# Editing an antibody Fv against a DUF4911 protein

The target was a DUF4911 domain-containing protein from a Bdellovibrionales bacterium.

Target sequence: MSDTIDEETCAYYLEVPSAQLVELQAYFEMYESLGTVRTIDLKRSLVCILTTTSLAEPCQQALLSLRDRLQWRSVERPQDVSPEAFLGYGKKAGNN

Starting Fv, numbered sequentially along each chain: VH: QVQLQESGAELVRPGASVKLSCKASGYTSSKLVINWVKQRPGQGLEWIGNIVLRIDKANYNQKFKDKATLTVDKSSNTAYIQLSSPTSEDSAVYYCTRIRKLIEYWGQGTTLTVSA VL: DIQLTQSPALMSASPGEKVTMTCSASSSVALMYWYQQKPRSSPKPWIYLISNLVSGVPARFSGSGSGTSYSLTISSMEAEDAATYYCQQFRYFYMTFGGGTKLELK

In silico complex, binder last:
Amino acid sequence: MSDTIDEETCAYYLEVPSAQLVELQAYFEMYESLGTVRTIDLKRSLVCILTTTSLAEPCQQALLSLRDRLQWRSVERPQDVSPEAFLGYGKKAGNN
Amino acid sequence: QVQLQESGAELVRPGASVKLSCKASGYTSSKLVINWVKQRPGQGLEWIGNIVLRIDKANYNQKFKDKATLTVDKSSNTAYIQLSSPTSEDSAVYYCTRIRKLIEYWGQGTTLTVSA
Amino acid sequence: DIQLTQSPALMSASPGEKVTMTCSASSSVALMYWYQQKPRSSPKPWIYLISNLVSGVPARFSGSGSGTSYSLTISSMEAEDAATYYCQQFRYFYMTFGGGTKLELK
Repeated sequence: MSDTIDEETCAYYLEVPSAQLVELQAYFEMYESLGTVRTIDLKRSLVCILTTTSLAEPCQQALLSLRDRLQWRSVERPQDVSPEAFLGYGKKAGNN
Repeated sequence: QVQLQESGAELVRPGASVKLSCKASGYTSSKLVINWVKQRPGQGLEWIGNIVLRIDKANYNQKFKDKATLTVDKSSNTAYIQLSSPTSEDSAVYYCTRIRKLIEYWGQGTTLTVSA
Repeated sequence: DIQLTQSPALMSASPGEKVTMTCSASSSVALMYWYQQKPRSSPKPWIYLISNLVSGVPARFSGSGSGTSYSLTISSMEAEDAATYYCQQFRYFYMTFGGGTKLELK
């Protein structure tokens, strides 16, 4: 389910209907360090969840808990999307 | 950094509606999630529910669904809990909490006393 | 709903003793927190995400566990450690607290 980007960073790539994106973002913002929702391409209904290797399991459990509320599905990373675009995850940790 | 300031102690008669507040300071954001926790004297902690500011949505522990109403004022980053028809069972300390960077921050608590 | 059962409900320890208390979940959890509470004070965050000590928590404290079984350990009891300790988890964006373990100085 996760794609390991580097030693400390994991990503989950999802298709999510555009109407449900705000709801998905709100759930992950409740626990703002668990994972960061990034929109990859709204036209393809494509988003990812960026998390850390240590939080990958909790993040996965949160996603699974939403199966009955959101129509998300797991997809492979598109070939035209660079993992390096997500290497700035730690920069959000300095937002105090 | 993030501080939660709760309203002062309240003494109310049974049946009189009461509303307690929790103001978050230290930054401005509509991304607040405020949890409410009840602790009766000498007893453990009970989660009442939370309110997600951005989508104006409250989630409740089933036990408290008919007792508590959670609201928020986004412009002042203030969360509220309103208790309907208070009884002596509602006498407790009420805490608000917020998670920041996986650490839960607690307000100082508001003591509510419901007297006959 | 996940139920958290803490054991023992009450325990005593002499200075220097190793203390271990447990928190059992009715189903598997991934995020486990611990709080210390002294009388007339709000709960203080103590351990987050199973095993990480909150800043300022003495190194004699540790947390461990996985699945349904978790523990908090004090390697050598000190008088200031007398308090009530609560475990807490959240899953499905819903919080649950254990009933607490009251630790007294013997």

Every structure and binding effect described here came from computation rather than experiment.

## Step 1

VH V33I and VH I99T together were predicted to make little difference. The first enlarged a hydrophobic side chain in CDR-H1, and the second made a CDR-H3 position smaller and more polar. Neither design had a reliable binding pose, so there were no contacts to compare. The starting Fv remained the template.

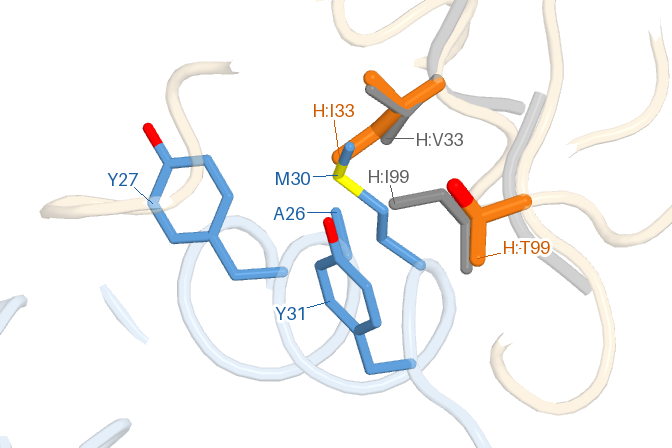
VH V33I and I99T near target Tyr27, Met30 and Tyr31, with the old binder overlaid on the new pose, old side chains in gray, new ones in orange and target residues in blue. Throughout, dashed lines are the polar contacts of just the one model drawn; the text follows the consensus of the predictions, so the two can differ.

## Step 2

Pairing VH N50M with VH V52Y was expected to neither help nor hurt. Both edits added bulk to CDR-H2, but the Fv's placement on the target stayed uncertain, and neither was kept.

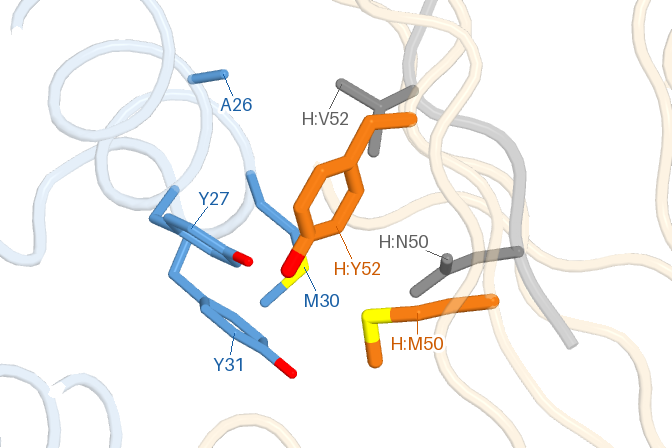
VH N50M and V52Y beside target Ala26, Tyr27, Met30 and Tyr31.

## Step 3

With VH V52S and VL Y92P, predicted stability stayed about level, and the template stood. Contacts did emerge: VL Pro92 in CDR-L3 packed against target Tyr31 and Ala62, while VH Ser52 grazed target Ala26. They brought no clear advantage.

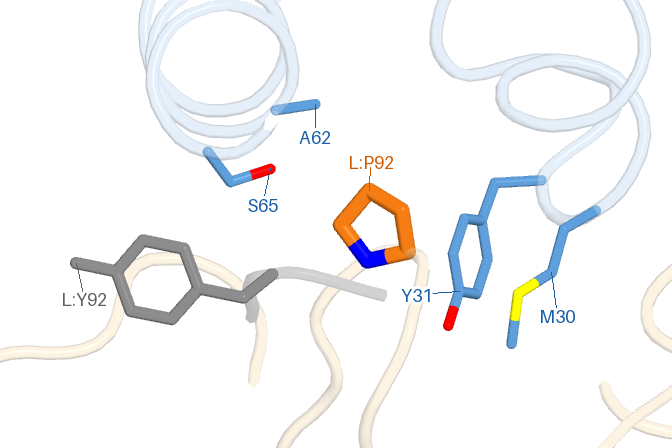
VL Y92P with target Met30, Tyr31, Ala62 and Ser65, the old binder overlaid on the new pose.

## Step 4

VH K31H and VH I99D were predicted to destabilize the complex and were discarded. Together they made CDR-H1 and CDR-H3 less positive, which might be unfavorable against an acidic target. Without a trustworthy pose, however, no contacts could explain the result.

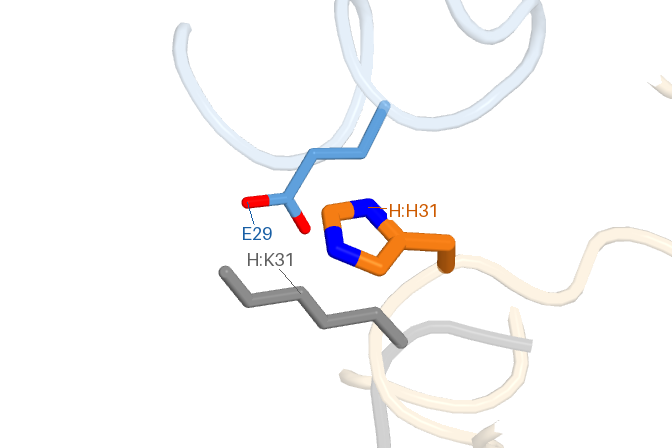
VH K31H next to target Glu29.

## Step 5

The conservative pair VH R100K and VL F90L was expected to have essentially no effect. It preserved a positive charge in CDR-H3 and a hydrophobic side chain in CDR-L3. The pose remained unresolved, and the template did not change.

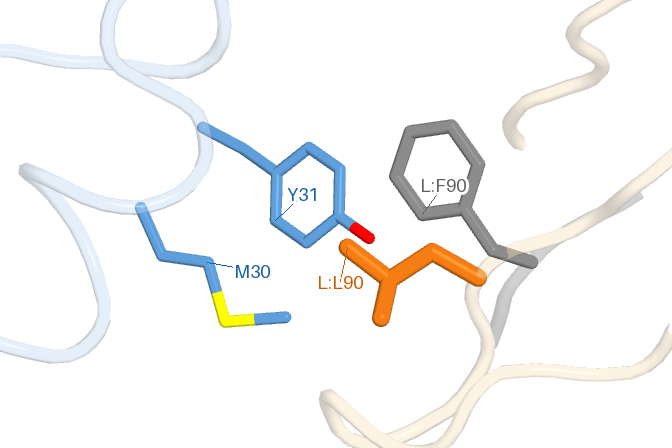
VL F90L near target Met30 and Tyr31.

## Step 6

VH R98K with VL F93R left the predicted stability much as it was, so neither edit advanced. VH Lys98 only brushed target Glu32. VL Arg93 packed against target Tyr27 and Leu66 and formed a salt bridge with Asp68, but it also sat close to target Arg69. Repulsion between the two arginines may have offset the attraction.

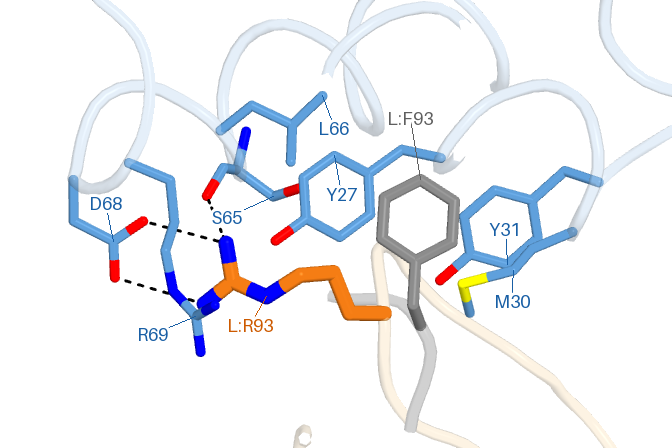
VL F93R among target Tyr27, Leu66, Asp68 and Arg69.

## Step 7

VH L53S and VL Y92G were predicted to stabilize the complex greatly, and both entered the template. The Fv now had a defined pose, in which the backbone of VL Gly92 hydrogen-bonded to target Ser65. VH Ser53 made no consistent contact with the target.

Glycine has no side chain and allows unusual backbone angles, so it may have let CDR-L3 settle against the target helix. Proline, also smaller than tyrosine but rigid, had brought no such gain in step 3. Each came with a different partner edit, though, so glycine could not take sole credit.

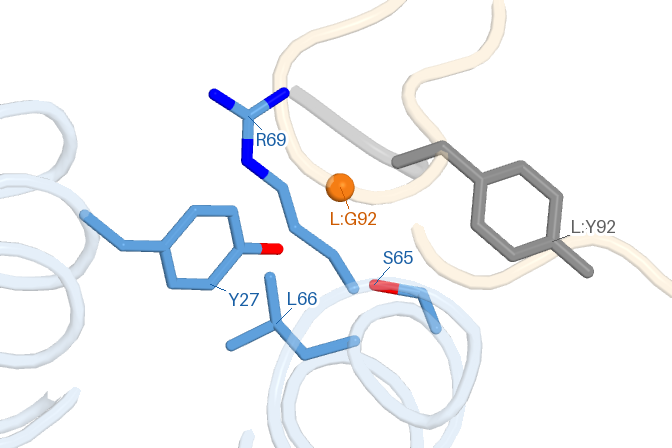
VL Y92G with target Tyr27, Ser65, Leu66 and Arg69.

## Step 8

Next came VH V52L and VL F93T, which were expected to help and were both adopted. Where VH Val52 had scarcely reached target Ala26, the longer leucine packed against Ala26, Tyr27 and Met30. VL Thr93 kept the phenylalanine's packing on target Tyr27 and Met30, gave up Glu23, and gained packing and a hydrogen bond with Arg69. Threonine's methyl and hydroxyl groups plausibly suited this boundary between hydrophobic and charged surface.

The wider interface shifted too. VH Val33, Arg54 and Ile55 gained packing on target Glu29, Gln25 and Ala26, respectively. VH Asn59 lost a hydrogen bond to target Arg69, while VH Ile99 and Leu102 lost contacts with target Tyr31.

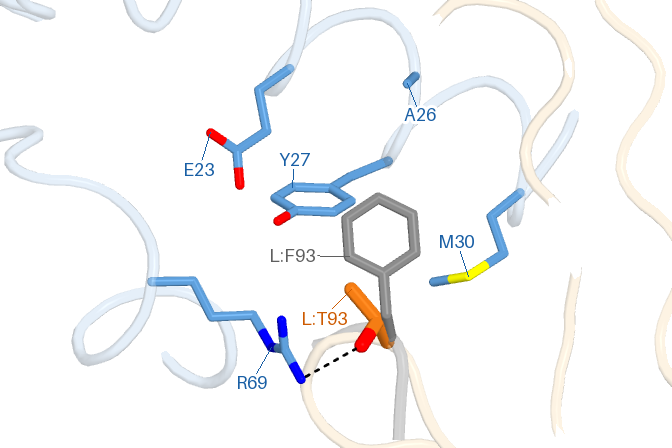
VL F93T beside target Glu23, Tyr27, Met30 and Arg69.

## Step 9

Three edits, VH R98I, VL L31F and VL F90Y, were together expected to hurt, and none was retained. In CDR-L1, VL Phe31 kept the leucine's contact with target Pro58 but traded Leu34 for Ala62. VL Tyr90 lost the phenylalanine's packing on target Tyr31, and VH Ile98 lost a faint contact with target Glu32.

VL Leu49 and Arg91 also came away from target Pro58 and Ser65, respectively. The larger side chains may have kept VL from seating closely.

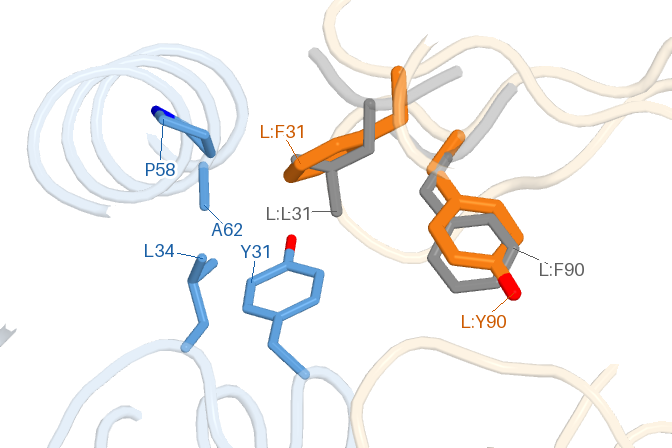
VL L31F and F90Y with target Tyr31, Leu34, Pro58 and Ala62.

## Step 10

The complex was predicted to be destabilized by VH L102G and VL A30I, so the template stayed. In CDR-H3, VH Leu102 had packed on target Ser33, Leu34 and Leu55 and made a backbone-to-backbone hydrogen bond with Glu32. Glycine retained only a light touch on Ser33.

VL Ile30 added target Ala62 to the alanine's contact with Gln61, but VL Leu49 lost target Pro58. The likeliest cost was removing the VH leucine, which both covered hydrophobic surface and may have held its own backbone in place.

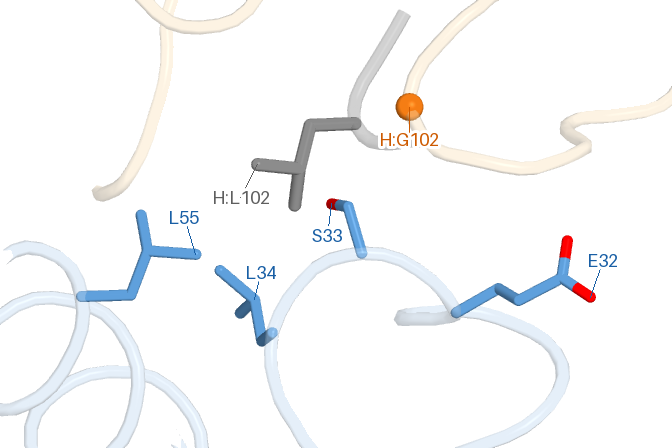
VH L102G near target Glu32, Ser33, Leu34 and Leu55.

## Step 11

VL G92Y and VL T93F, which restored the starting CDR-L3, were predicted to destabilize the complex severely and were dropped. VL Gly92 had made backbone hydrogen bonds to target Tyr31 and Ser65, whereas tyrosine merely packed on Ser65. VL Phe93 packed widely, on target Tyr27, Met30, Tyr31, Ala62 and Leu66, and its backbone bonded to Tyr31, but the threonine's bond to Arg69 disappeared.

VH Lys57 and Asn59 gained hydrogen bonds to target Tyr27 and Arg69, while VL Leu49 and Arg91 lost their packing. The extra contacts did not compensate, which suggested that a compact loop fitted here better than two aromatic rings.

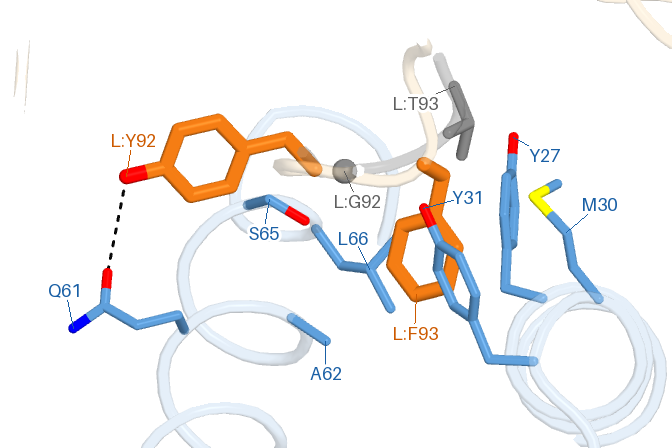
VL G92Y and T93F among target Tyr27, Met30, Tyr31 and Ser65, the old binder overlaid on the new pose.

## Step 12

Combining VH R54T, VL L31M and VL L49I was expected to hurt, and the template was unchanged. VH Arg54 in CDR-H2 had lain along target Val22, Gln25, Ala26 and Glu29, hydrogen-bonding to Gln25 and forming a salt bridge with Glu29. The short, neutral threonine managed only a hydrogen bond to Glu29.

VL Met31 kept target Leu34 and exchanged Pro58 for Tyr31, while VL Ile49 in CDR-L2 still packed on Pro58. VH Lys57 gained a hydrogen bond to target Tyr27. Losing the arginine's reach and charge seemed the most probable cause.

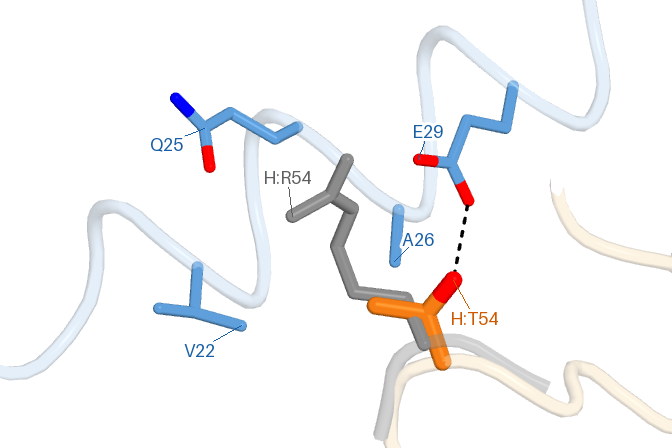
VH R54T alongside target Val22, Gln25, Ala26 and Glu29.

## Step 13

For VH R54G with VL L31P, the prediction was a large destabilization, and both were rejected. The Fv no longer had a dependable pose. Glycine could supply none of the arginine's packing or charge, and proline may have distorted CDR-L1 where leucine had rested on target Leu34 and Pro58. Either edit could have been responsible.

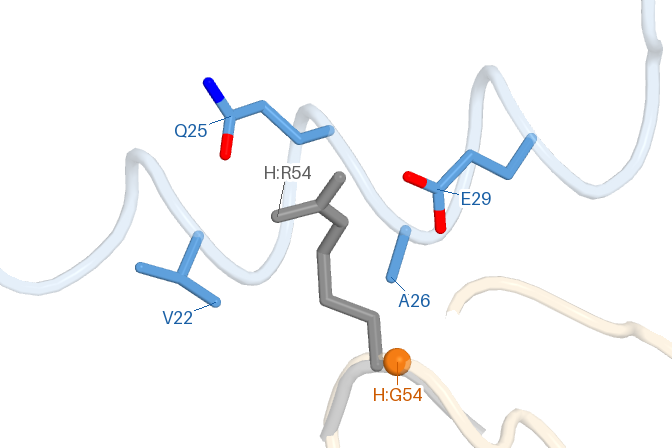
VH R54G with target Val22, Gln25, Ala26 and Glu29, the variant overlaid on the earlier design's pose.

## Step 14

VH E104G, VL F90L and VL R91N were predicted to stabilize the complex, and all three joined the template. The contacts offered little explanation. VH position 104 had no steady target contact before or after, VL Leu90 packed on target Tyr31 as phenylalanine had, and VL Asn91 touched target Ser65 less than arginine had.

Removing a glutamate might have eased long-range repulsion from the acidic target, or the loops might have settled more comfortably. VL F90L had also appeared in step 5 without benefit, but with another partner and on a template lacking a defined pose.

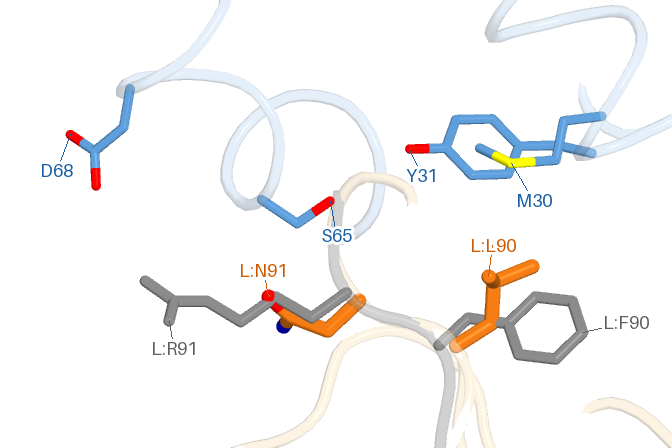
VL F90L and R91N near target Met30, Tyr31, Ser65 and Asp68.

## Step 15

Together, VH L52I and VL T93F were expected to hurt, and neither was carried forward. VH Leu52 had packed on target Ala26 and Tyr27, but isoleucine only skimmed Ala26, much as valine once had. Both branch close to the backbone, which may have limited their reach.

VL Phe93 kept the packing on target Tyr27, Met30 and Arg69 and added Glu23, but lacked a hydroxyl to bond with Arg69. VH Ile55 also lost its contact with target Glu23. The result was consistent with step 8, though again the two positions changed together.

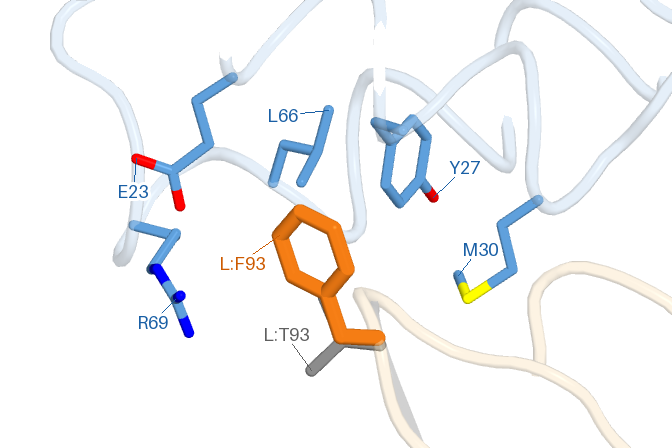
VL T93F beside target Glu23, Tyr27, Met30 and Arg69.

## Step 16

VL L31M and VL L49K were predicted to destabilize the complex sharply and were set aside. VL Leu31 had packed on target Tyr31, Leu34 and Pro58, of which methionine kept only Pro58. VL Lys49 moved from target Pro58 to Leu55, and VH Leu102 lost both its backbone bond to target Glu32 and its packing on Leu34.

A charged lysine in this hydrophobic patch may have disturbed its neighbors. The smaller loss in step 12, where VL L31M accompanied an isoleucine at VL position 49, fitted that reading without proving it.

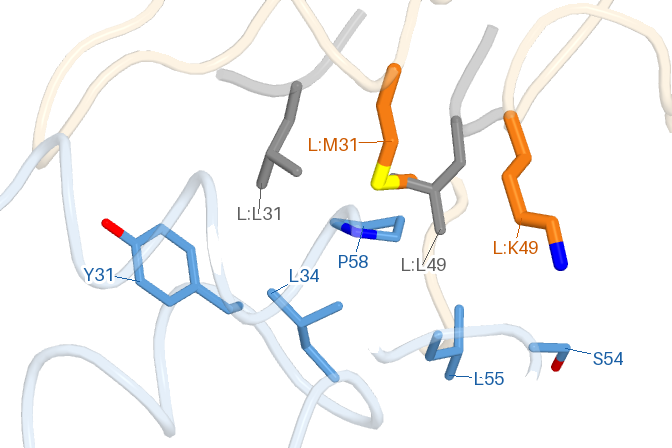
VL L31M and L49K with target Tyr31, Leu34, Leu55 and Pro58.

## What the predictions favored

The best design was the template from step 14, carrying VH V52L, L53S and E104G with VL F90L, R91N, Y92G and F93T. It had a confidently modelled interface and was predicted to form a far more stable complex than the starting Fv.

Final Fv: VH: QVQLQESGAELVRPGASVKLSCKASGYTSSKLVINWVKQRPGQGLEWIGNILSRIDKANYNQKFKDKATLTVDKSSNTAYIQLSSPTSEDSAVYYCTRIRKLIGYWGQGTTLTVSA VL: DIQLTQSPALMSASPGEKVTMTCSASSSVALMYWYQQKPRSSPKPWIYLISNLVSGVPARFSGSGSGTSYSLTISSMEAEDAATYYCQQLNGTYMTFGGGTKLELK

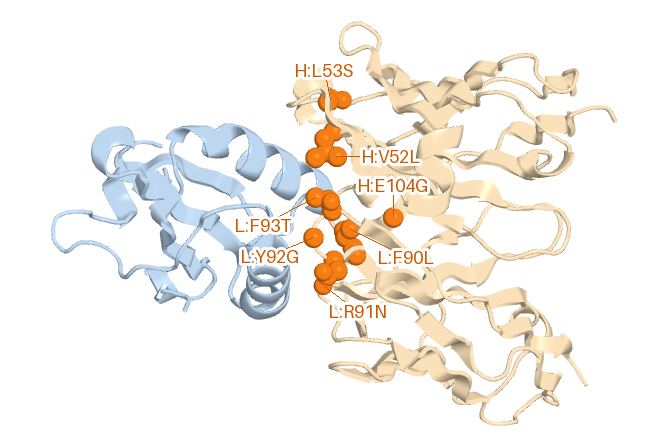
The final complex, with the target in pale blue, the Fv in pale orange and side chains that differ from the start as orange spheres.

Because edits always came in groups, preferences at single positions remained inferences. Along the target helix from Val22 to Tyr31, the predictions favored leucine at VH 52 to reach Ala26 and Tyr27, and a long, positive arginine at VH 54 to pair with Glu29. VH Val33 and Ile55 supplied further packing, and VH Lys57 and Arg100 formed salt bridges with target Glu23 and Glu32.

The hydrophobic patch around target Tyr31, Leu34, Leu55 and Pro58 was best served by leucines at VH 102 and VL 31, 49 and 90. In CDR-L3, the predictions favored glycine at VL 92, with backbone bonds to target Tyr31 and Ser65, followed by threonine at VL 93 to bond with target Arg69.

The changes to avoid, by these predictions, were shortening VH Arg54 or Leu102, replacing VL Leu31, putting a charge at VL 49, and crowding VL 92 and 93 with aromatic rings.